User: A phenylalanine sits on a helix of my target, with an arginine and a lysine one turn along. The protein is YdaS, a Cro-superfamily DNA-binding regulator from Hyphomicrobiales.

Target: MNVVLAFALRKAGGRIALAKKLNISPQAISQWREVPVHRVLEIERITGLSRSDLRPDIYPPHDDPRSVA

Starting nanobody: QVQLVESGGGLVQAGGSLRLSCAASRSDVRILLIGWYRQAPGKQRELVADITNSGSINYADSVKGRFTIARDNAKNTAYLQMNSLKPEDTAVYYCNALARLRRPIDLWGQGTQVTVSS

Structure prediction before any mutation:
């Protein structure tokens, strides 16, 4: 389980709470290594973490004009 | 080596106000989400408030209408304005952030004591 997924789980209230919100079993979440592609938008809505922050490989982030190169 | 630097705790009478601050120790880190948890003696740590880089805000029900979270992205800093404080708000308040430097990092501050006397 990567850091972003672990953080998202805590933000959602834990594995059991997220499972209830997603209408799946907690055991299904236990198998995740990262936020699943088909769950990214739903987890964005639940946690407020953007799709680009949850899965930058799927949703490339926009450049922040204040970022230092 | 990124740290969260916290300030603003202390002792205050009920009905009073305090403002907590939490700043990242480096300017080149991107803060994806930042907020506070609190833990009173004998209780589980609970979320108080947080704010994402998109501006999404979440408050615990027990603090809605009394606490306000804001962030200053130019300073990589979050502020928690705590008004109408009650004795039950007495706890250690921990700043927490999901930050990105090269990789995402889950950061915790050292904690600051807030004590509200009756």
């Amino acid at each position: 389980m990567n850091v972003v997924l672990a953080f998202a789980l805590r933000k959602a209230g834990g594995r059991i709470a997220l499972a209830k919100k997603l209408n799946i079993s907690p055991q299904a979440i236990s198998q995740w290594r990262e936020v699943p592609v088909h769950r990214v938008l739903e987890i964005e809505r639940i946690t407020g973490l953007s799709r680009s922050d949850l899965r930058p490989d799927i949703y490339p982030p926009h450049d922040d004009p204040r970022s230092v190169a | 080596q990124v740290q969260l630097v916290e300030s603003g705790g202390g002792l205050v009478q009920a009905g009073g106000s305090l403002r907590l601050s939490c700043a990242a120790s480096r300017s080149d880190v991107r803060i994806l989400l930042i907020g506070w948890y609190r833990q009173a003696p004998g209780k589980q740590r609970e979320l108080v408030a947080d704010i994402t880089n998109s501006g999404s805000i979440n408050y615990a029900d027990s603090v809605k209408g009394r606490f306000t979270i804001a962030r200053d992205n130019a300073k990589n800093t979050a502020y928690l304005q705590m008004n109408s404080l009650k004795p039950e708000d007495t706890a250690v308040y921990y700043c927490n952030a999901l930050a990105r430097l090269r990789r995402p990092i889950d950061l915790w501050g050292q904690g600051t004591q807030v004590t509200v006397s009756s």

How do edits to the nanobody affect binding?

Expert: All structures and effects here are unverified predictions from a structural model. Each round edits the template, the best design so far. Numbering is sequential along each chain, without an antibody scheme.

User: Would Leu98 to Trp in CDR3 bind less well than the template?

Expert: Yes, far less well, by prediction. Leucine rests against target Phe7 and Leu49, whereas tryptophan yields no reliable binding arrangement. Its double ring probably does not fit.

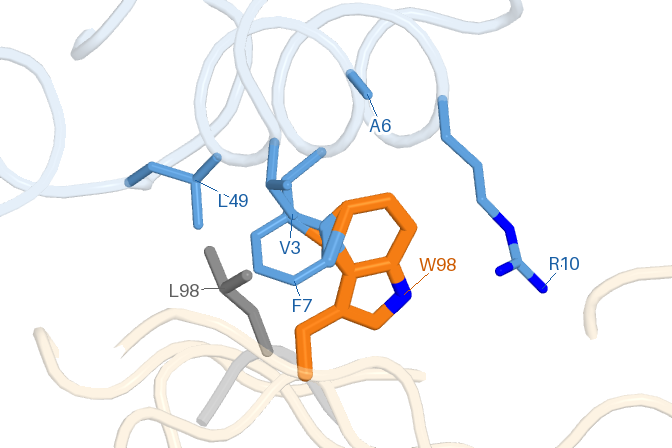
Leu98 to Trp near target Phe7 and Leu49, with the old side chain gray, the new orange and target residues blue. Only one of the repeated predictions is pictured each time, with dashes for its possible hydrogen bonds; the description keeps to bonds found in a majority of the models.

User: Does Ser54 to Ile in CDR2, with Ile105 to Met in CDR3, weaken or strengthen the grip?

Expert: The pair is predicted to strengthen it and becomes the template. Serine has no lasting contact, but isoleucine lies against target loop residue Gly48. Position 105 only grazes target Val3 either way. Covering the loop may help, though neither edit is tested alone.

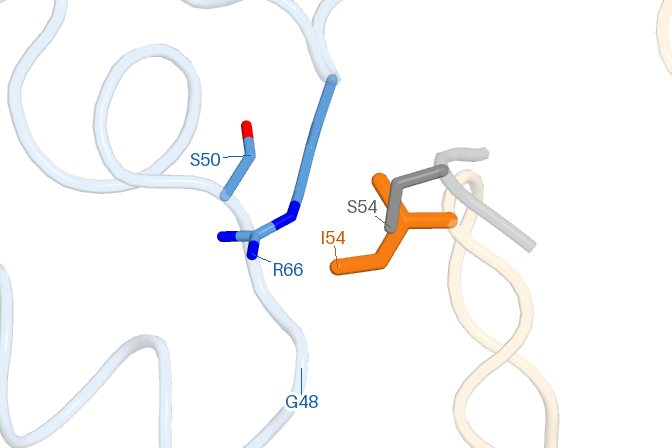
Ser54 to Ile near target Gly48, Ser50 and Arg66.

User: What is the expected effect of Arg30 to Lys in CDR1 with Ile57 to Thr in CDR2?

Expert: They are expected to diminish binding. Lysine keeps the salt bridge to target Asp53, and threonine, like isoleucine, just brushes target Lys11. The contacts leave the loss unexplained.

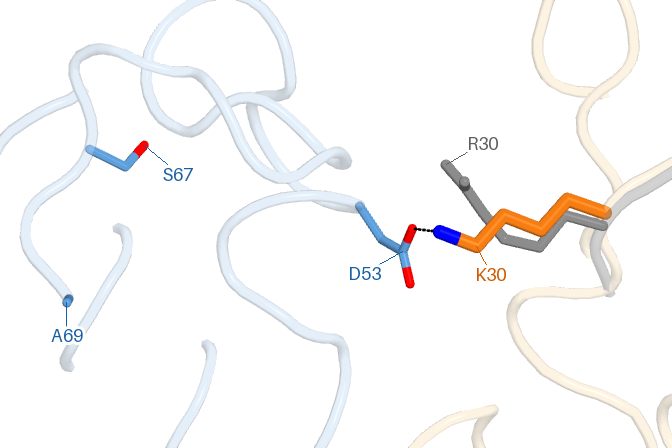
Arg30 to Lys near target Asp53.

User: What happens with Ile57 to Glu?

Expert: Binding likely drops sharply. Glutamate forms no salt bridge with target Lys11 and loses even isoleucine's faint contact. Binder Ile54 also leaves target Gly48, so Ile57 may support the shape of CDR2.

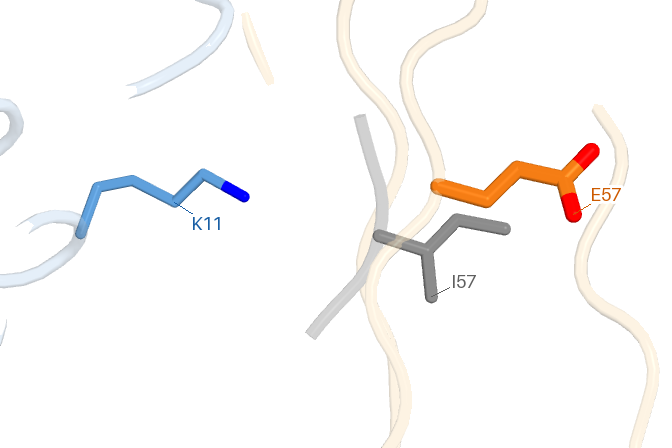
Ile57 to Glu near target Lys11.

User: Would Asp106 to Glu in CDR3 bind less well?

Expert: No, it is predicted to bind better and is carried forward. Both side chains touch target Phe7, but glutamate restores a salt bridge to target Arg10 that disappeared in the second round. Its extra methylene probably supplies the reach.

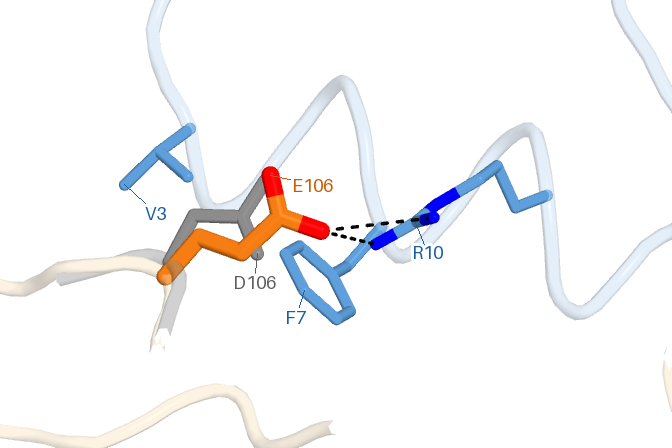
Asp106 to Glu near target Phe7 and Arg10.

User: Do Ser56 to Arg in CDR2 and Pro104 to Arg in CDR3 weaken or strengthen the grip?

Expert: They weaken it greatly in the model. Arg56 trades a backbone hydrogen bond with target Lys11 for bonds to the backbone of target Arg45 and Ile46. Arg104 gives up proline's contact with target Val3 and reaches target Asp53, which binder Arg100 releases. The long side chains may disrupt more than they add.

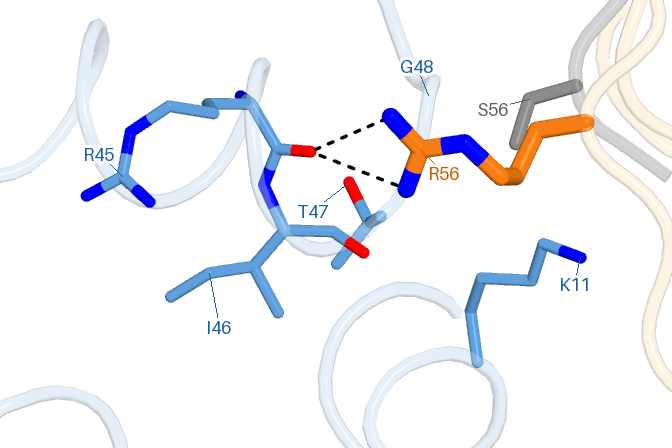
Ser56 to Arg near target Lys11, Arg45 and Ile46.

User: What should I expect from Asn58 to Asp in CDR2 with Glu106 to Asp?

Expert: Diminished binding is expected. Asp58 gains a salt bridge to target Lys11 but loses asparagine's packing and hydrogen bond to that residue's backbone. Asp106 drops the bridge to target Arg10, and undoing the earlier gain probably contributes.

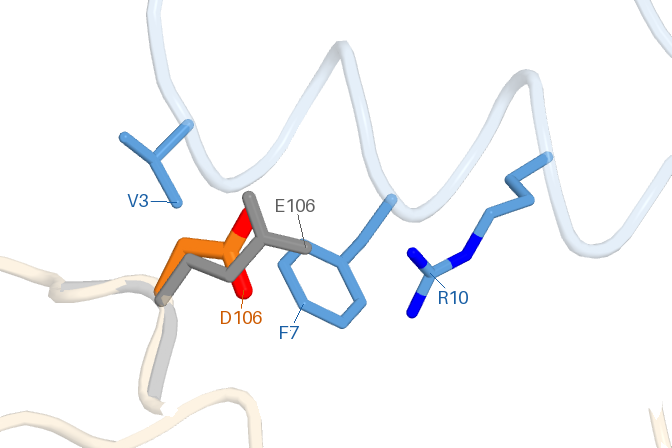
Glu106 to Asp near target Phe7 and Arg10.

User: What happens with Asn53 to Ser in CDR2?

Expert: Binding likely stays put, and the template stands. Serine preserves the hydrogen bond to target Asp53, so either small polar side chain seems adequate.

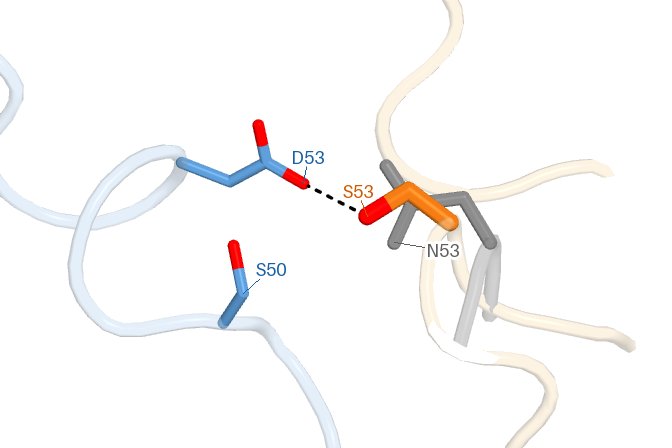
Asn53 to Ser near target Ser50 and Asp53.

User: Would Arg30 to Ala bind less well?

Expert: No, about as well, by prediction, so the template stays. The salt bridge to target Asp53 vanishes and appears dispensable. That hints, without proof, that Thr57 caused the third round's loss.

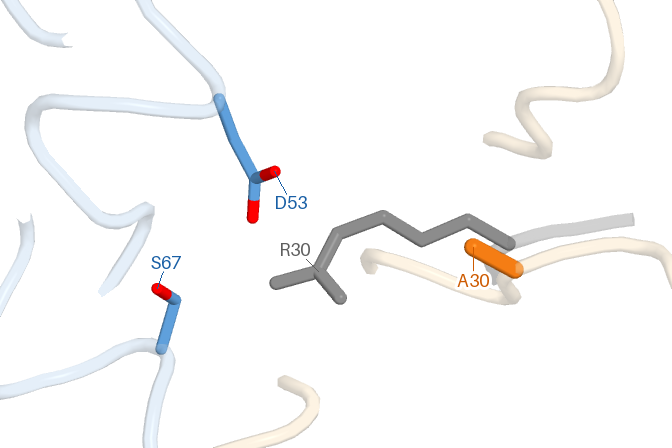
Arg30 to Ala near target Asp53 and Ser67.

User: Do Asn96 to Ile and Leu98 to Trp, both in CDR3, weaken or strengthen the grip?

Expert: They are predicted to weaken it severely. Asn96 touches target Phe7 and hydrogen-bonds to target Arg10, while Leu98 meets target Val3, Val4 and Phe7. The variant has no dependable placement. Trp98 alone does the same, so Ile96 cannot be judged.

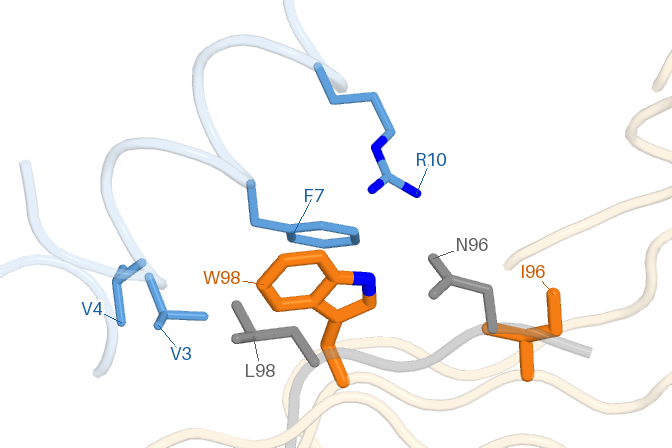
Asn96 to Ile and Leu98 to Trp near target Val3, Phe7 and Arg10.

User: What is the expected effect of Thr52 to Asp in CDR2?

Expert: A large loss of binding is expected. Threonine nestles against target Gly48 and Leu49 and hydrogen-bonds to the glycine's backbone. With aspartate, no convincing complex forms, perhaps because its charge is partly buried and it cannot donate a hydrogen bond.

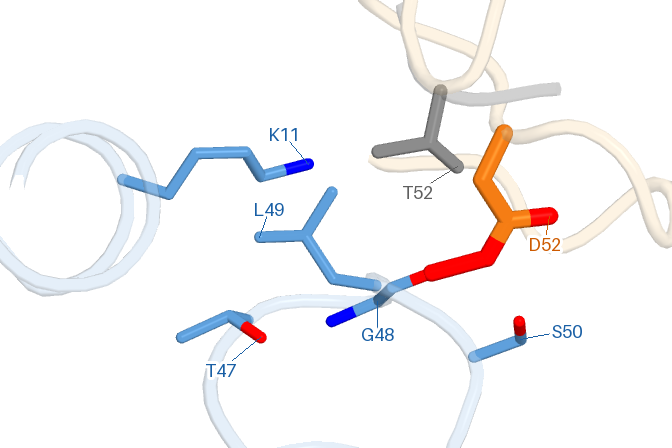
Thr52 to Asp near target Gly48 and Leu49.

User: What happens with Arg100 to Phe in CDR3?

Expert: Binding likely goes down. Arginine offers target Asp53 a salt bridge and a hydrogen bond to its backbone. Phenylalanine can make neither and finds no stable contact instead.

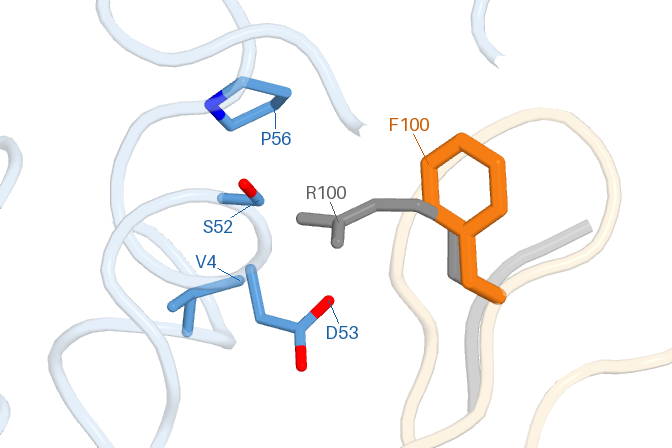
Arg100 to Phe near target Asp53 and Pro56.

User: Would Leu32 to Ile in CDR1 bind less well?

Expert: No, it is predicted to bind better and becomes the template. Both isomers lean on target Asp53, and binder Arg100 even loses its salt bridge, so the contacts do not explain the gain. Branching nearer the backbone might steady the loop.

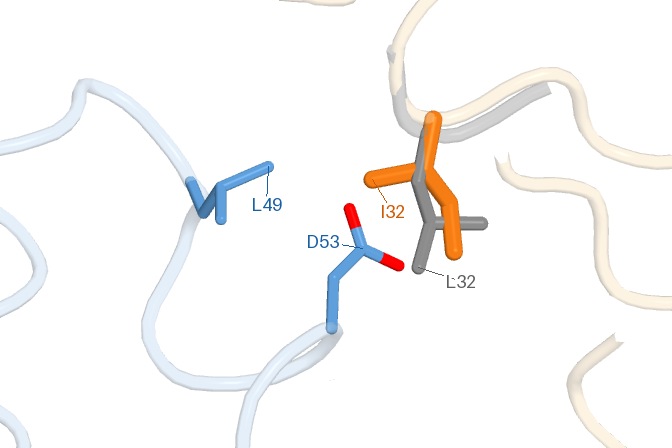
Leu32 to Ile near target Leu49 and Asp53.

User: Does Ile54 to Leu weaken or strengthen the grip?

Expert: Neither: the modelled grip is essentially unchanged, and Ile54 stays. Leucine keeps the contacts with target Gly48 and Arg66 and adds target Ser50, suggesting that exact shape matters little here.

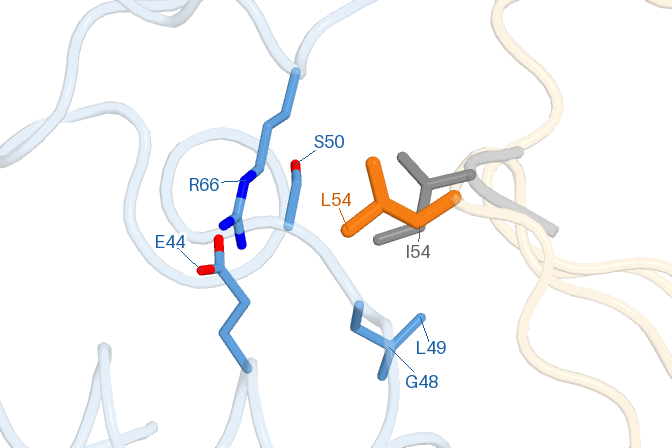
Ile54 to Leu near target Gly48, Ser50 and Arg66.

User: What should I expect from Asp50 to Trp with Asn58 to Glu, both in CDR2?

Expert: They are expected to diminish binding. Trp50 replaces a salt bridge to target Lys11 with packing against target Arg10 and Lys11. Glu58 bridges to that lysine but loses asparagine's hydrogen bond to its backbone. Either edit could be responsible.

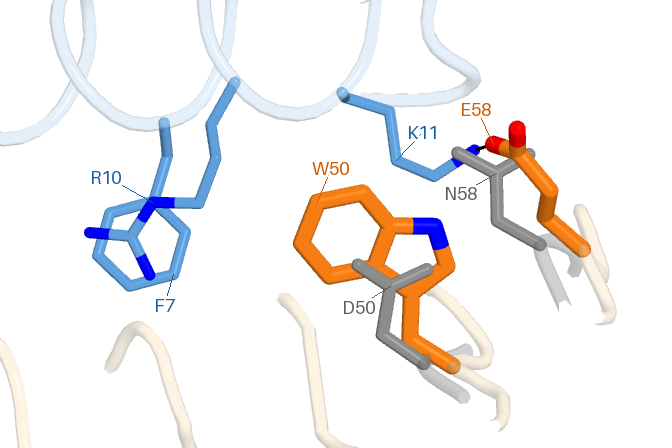
Asp50 to Trp and Asn58 to Glu near target Arg10 and Lys11.

User: What happens with Ile32 to Leu plus Ile54 to Thr?

Expert: Binding likely holds level, leaving the template in place. Leu32 still touches target Asp53, while Thr54 exchanges packing on target Gly48 and Arg66 for a hydrogen bond to the glycine's backbone. That bond might offset the return to leucine.

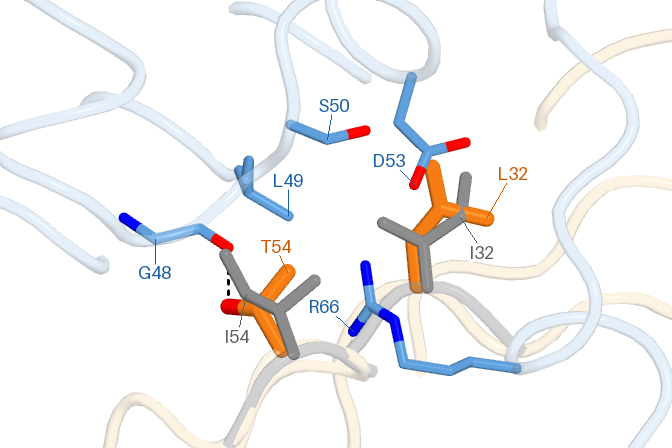
Ile32 to Leu and Ile54 to Thr near target Gly48, Asp53 and Arg66.

User: Would Asn96 to Leu with Leu98 to Gln bind less well?

Expert: Yes, far less well in the model. Position 96 leaves target Phe7 and only skims target Arg10, while Gln98 keeps Phe7 but loses target Val3. The nanobody shifts, taking its Leu33 and Glu106 off the ring. Polar glutamine may suit this greasy patch poorly, but the edits are not separated.

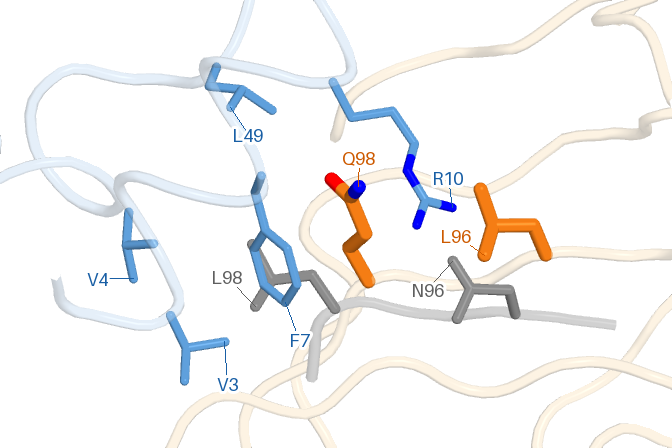
Asn96 to Leu and Leu98 to Gln near target Val3, Phe7 and Arg10.

User: Does Leu33 to Tyr in CDR1 weaken or strengthen the grip?

Expert: It is predicted to weaken it greatly. Both side chains sit against target Phe7 and Lys11, so the contacts give no clear reason. The larger ring may crowd the site.

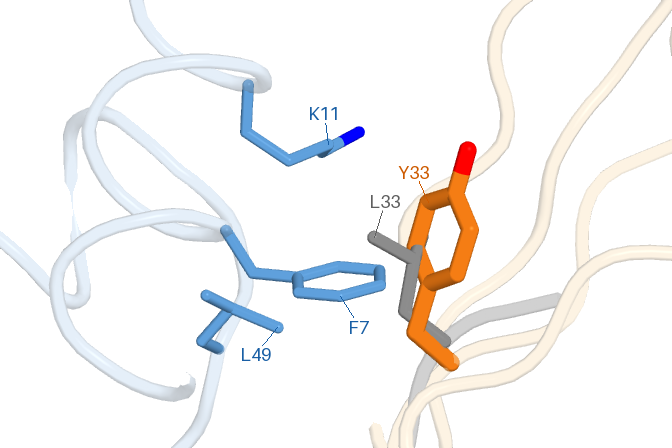
Leu33 to Tyr near target Phe7, Lys11 and Leu49.

User: Which design is best overall?

Expert: The template carrying Leu32 to Ile, Ser54 to Ile, Ile105 to Met and Asp106 to Glu. It is predicted to bind far better than the start, with a confidently modelled interface.

Final nanobody: QVQLVESGGGLVQAGGSLRLSCAASRSDVRIILIGWYRQAPGKQRELVADITNIGSINYADSVKGRFTIARDNAKNTAYLQMNSLKPEDTAVYYCNALARLRRPMELWGQGTQVTVSS

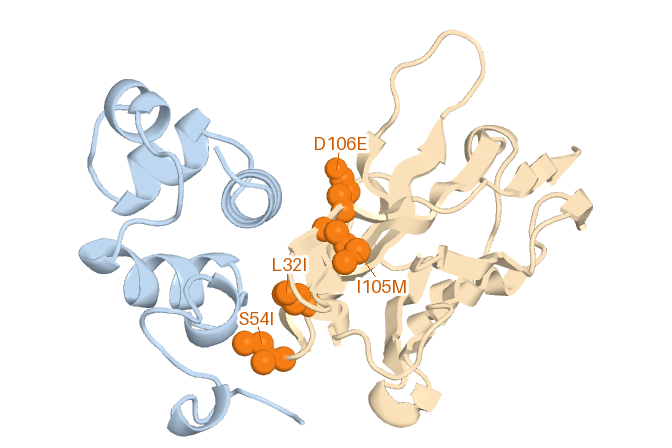
The final complex, with the target pale blue, the binder pale orange and side chains that differ from the start as orange spheres.

User: What does this target want from a binder?

Expert: The predictions favor medium-sized aliphatic side chains around target Phe7, supplied by binder Leu33 and Leu98, with Pro104 covering target Val3 and Val4. Target Arg10 suits the long acid Glu106, while target Lys11 is held by binder Asp50 and Asn58. The target's Gly48 loop favors binder Thr52, with Ile57 in apparent support, and accepts isoleucine, leucine or threonine at 54. Near target Asp53, binder Ile32 and Arg100 are preferred, while positions 30 and 53 tolerate smaller residues.

The predictions argue against large aromatics at binder positions 33, 98 and 100, acids at 52 and 57, and paired arginines at 56 and 104. An added salt bridge is no guarantee either: both variants with an acid at 58 gain one there, yet are predicted to bind less well.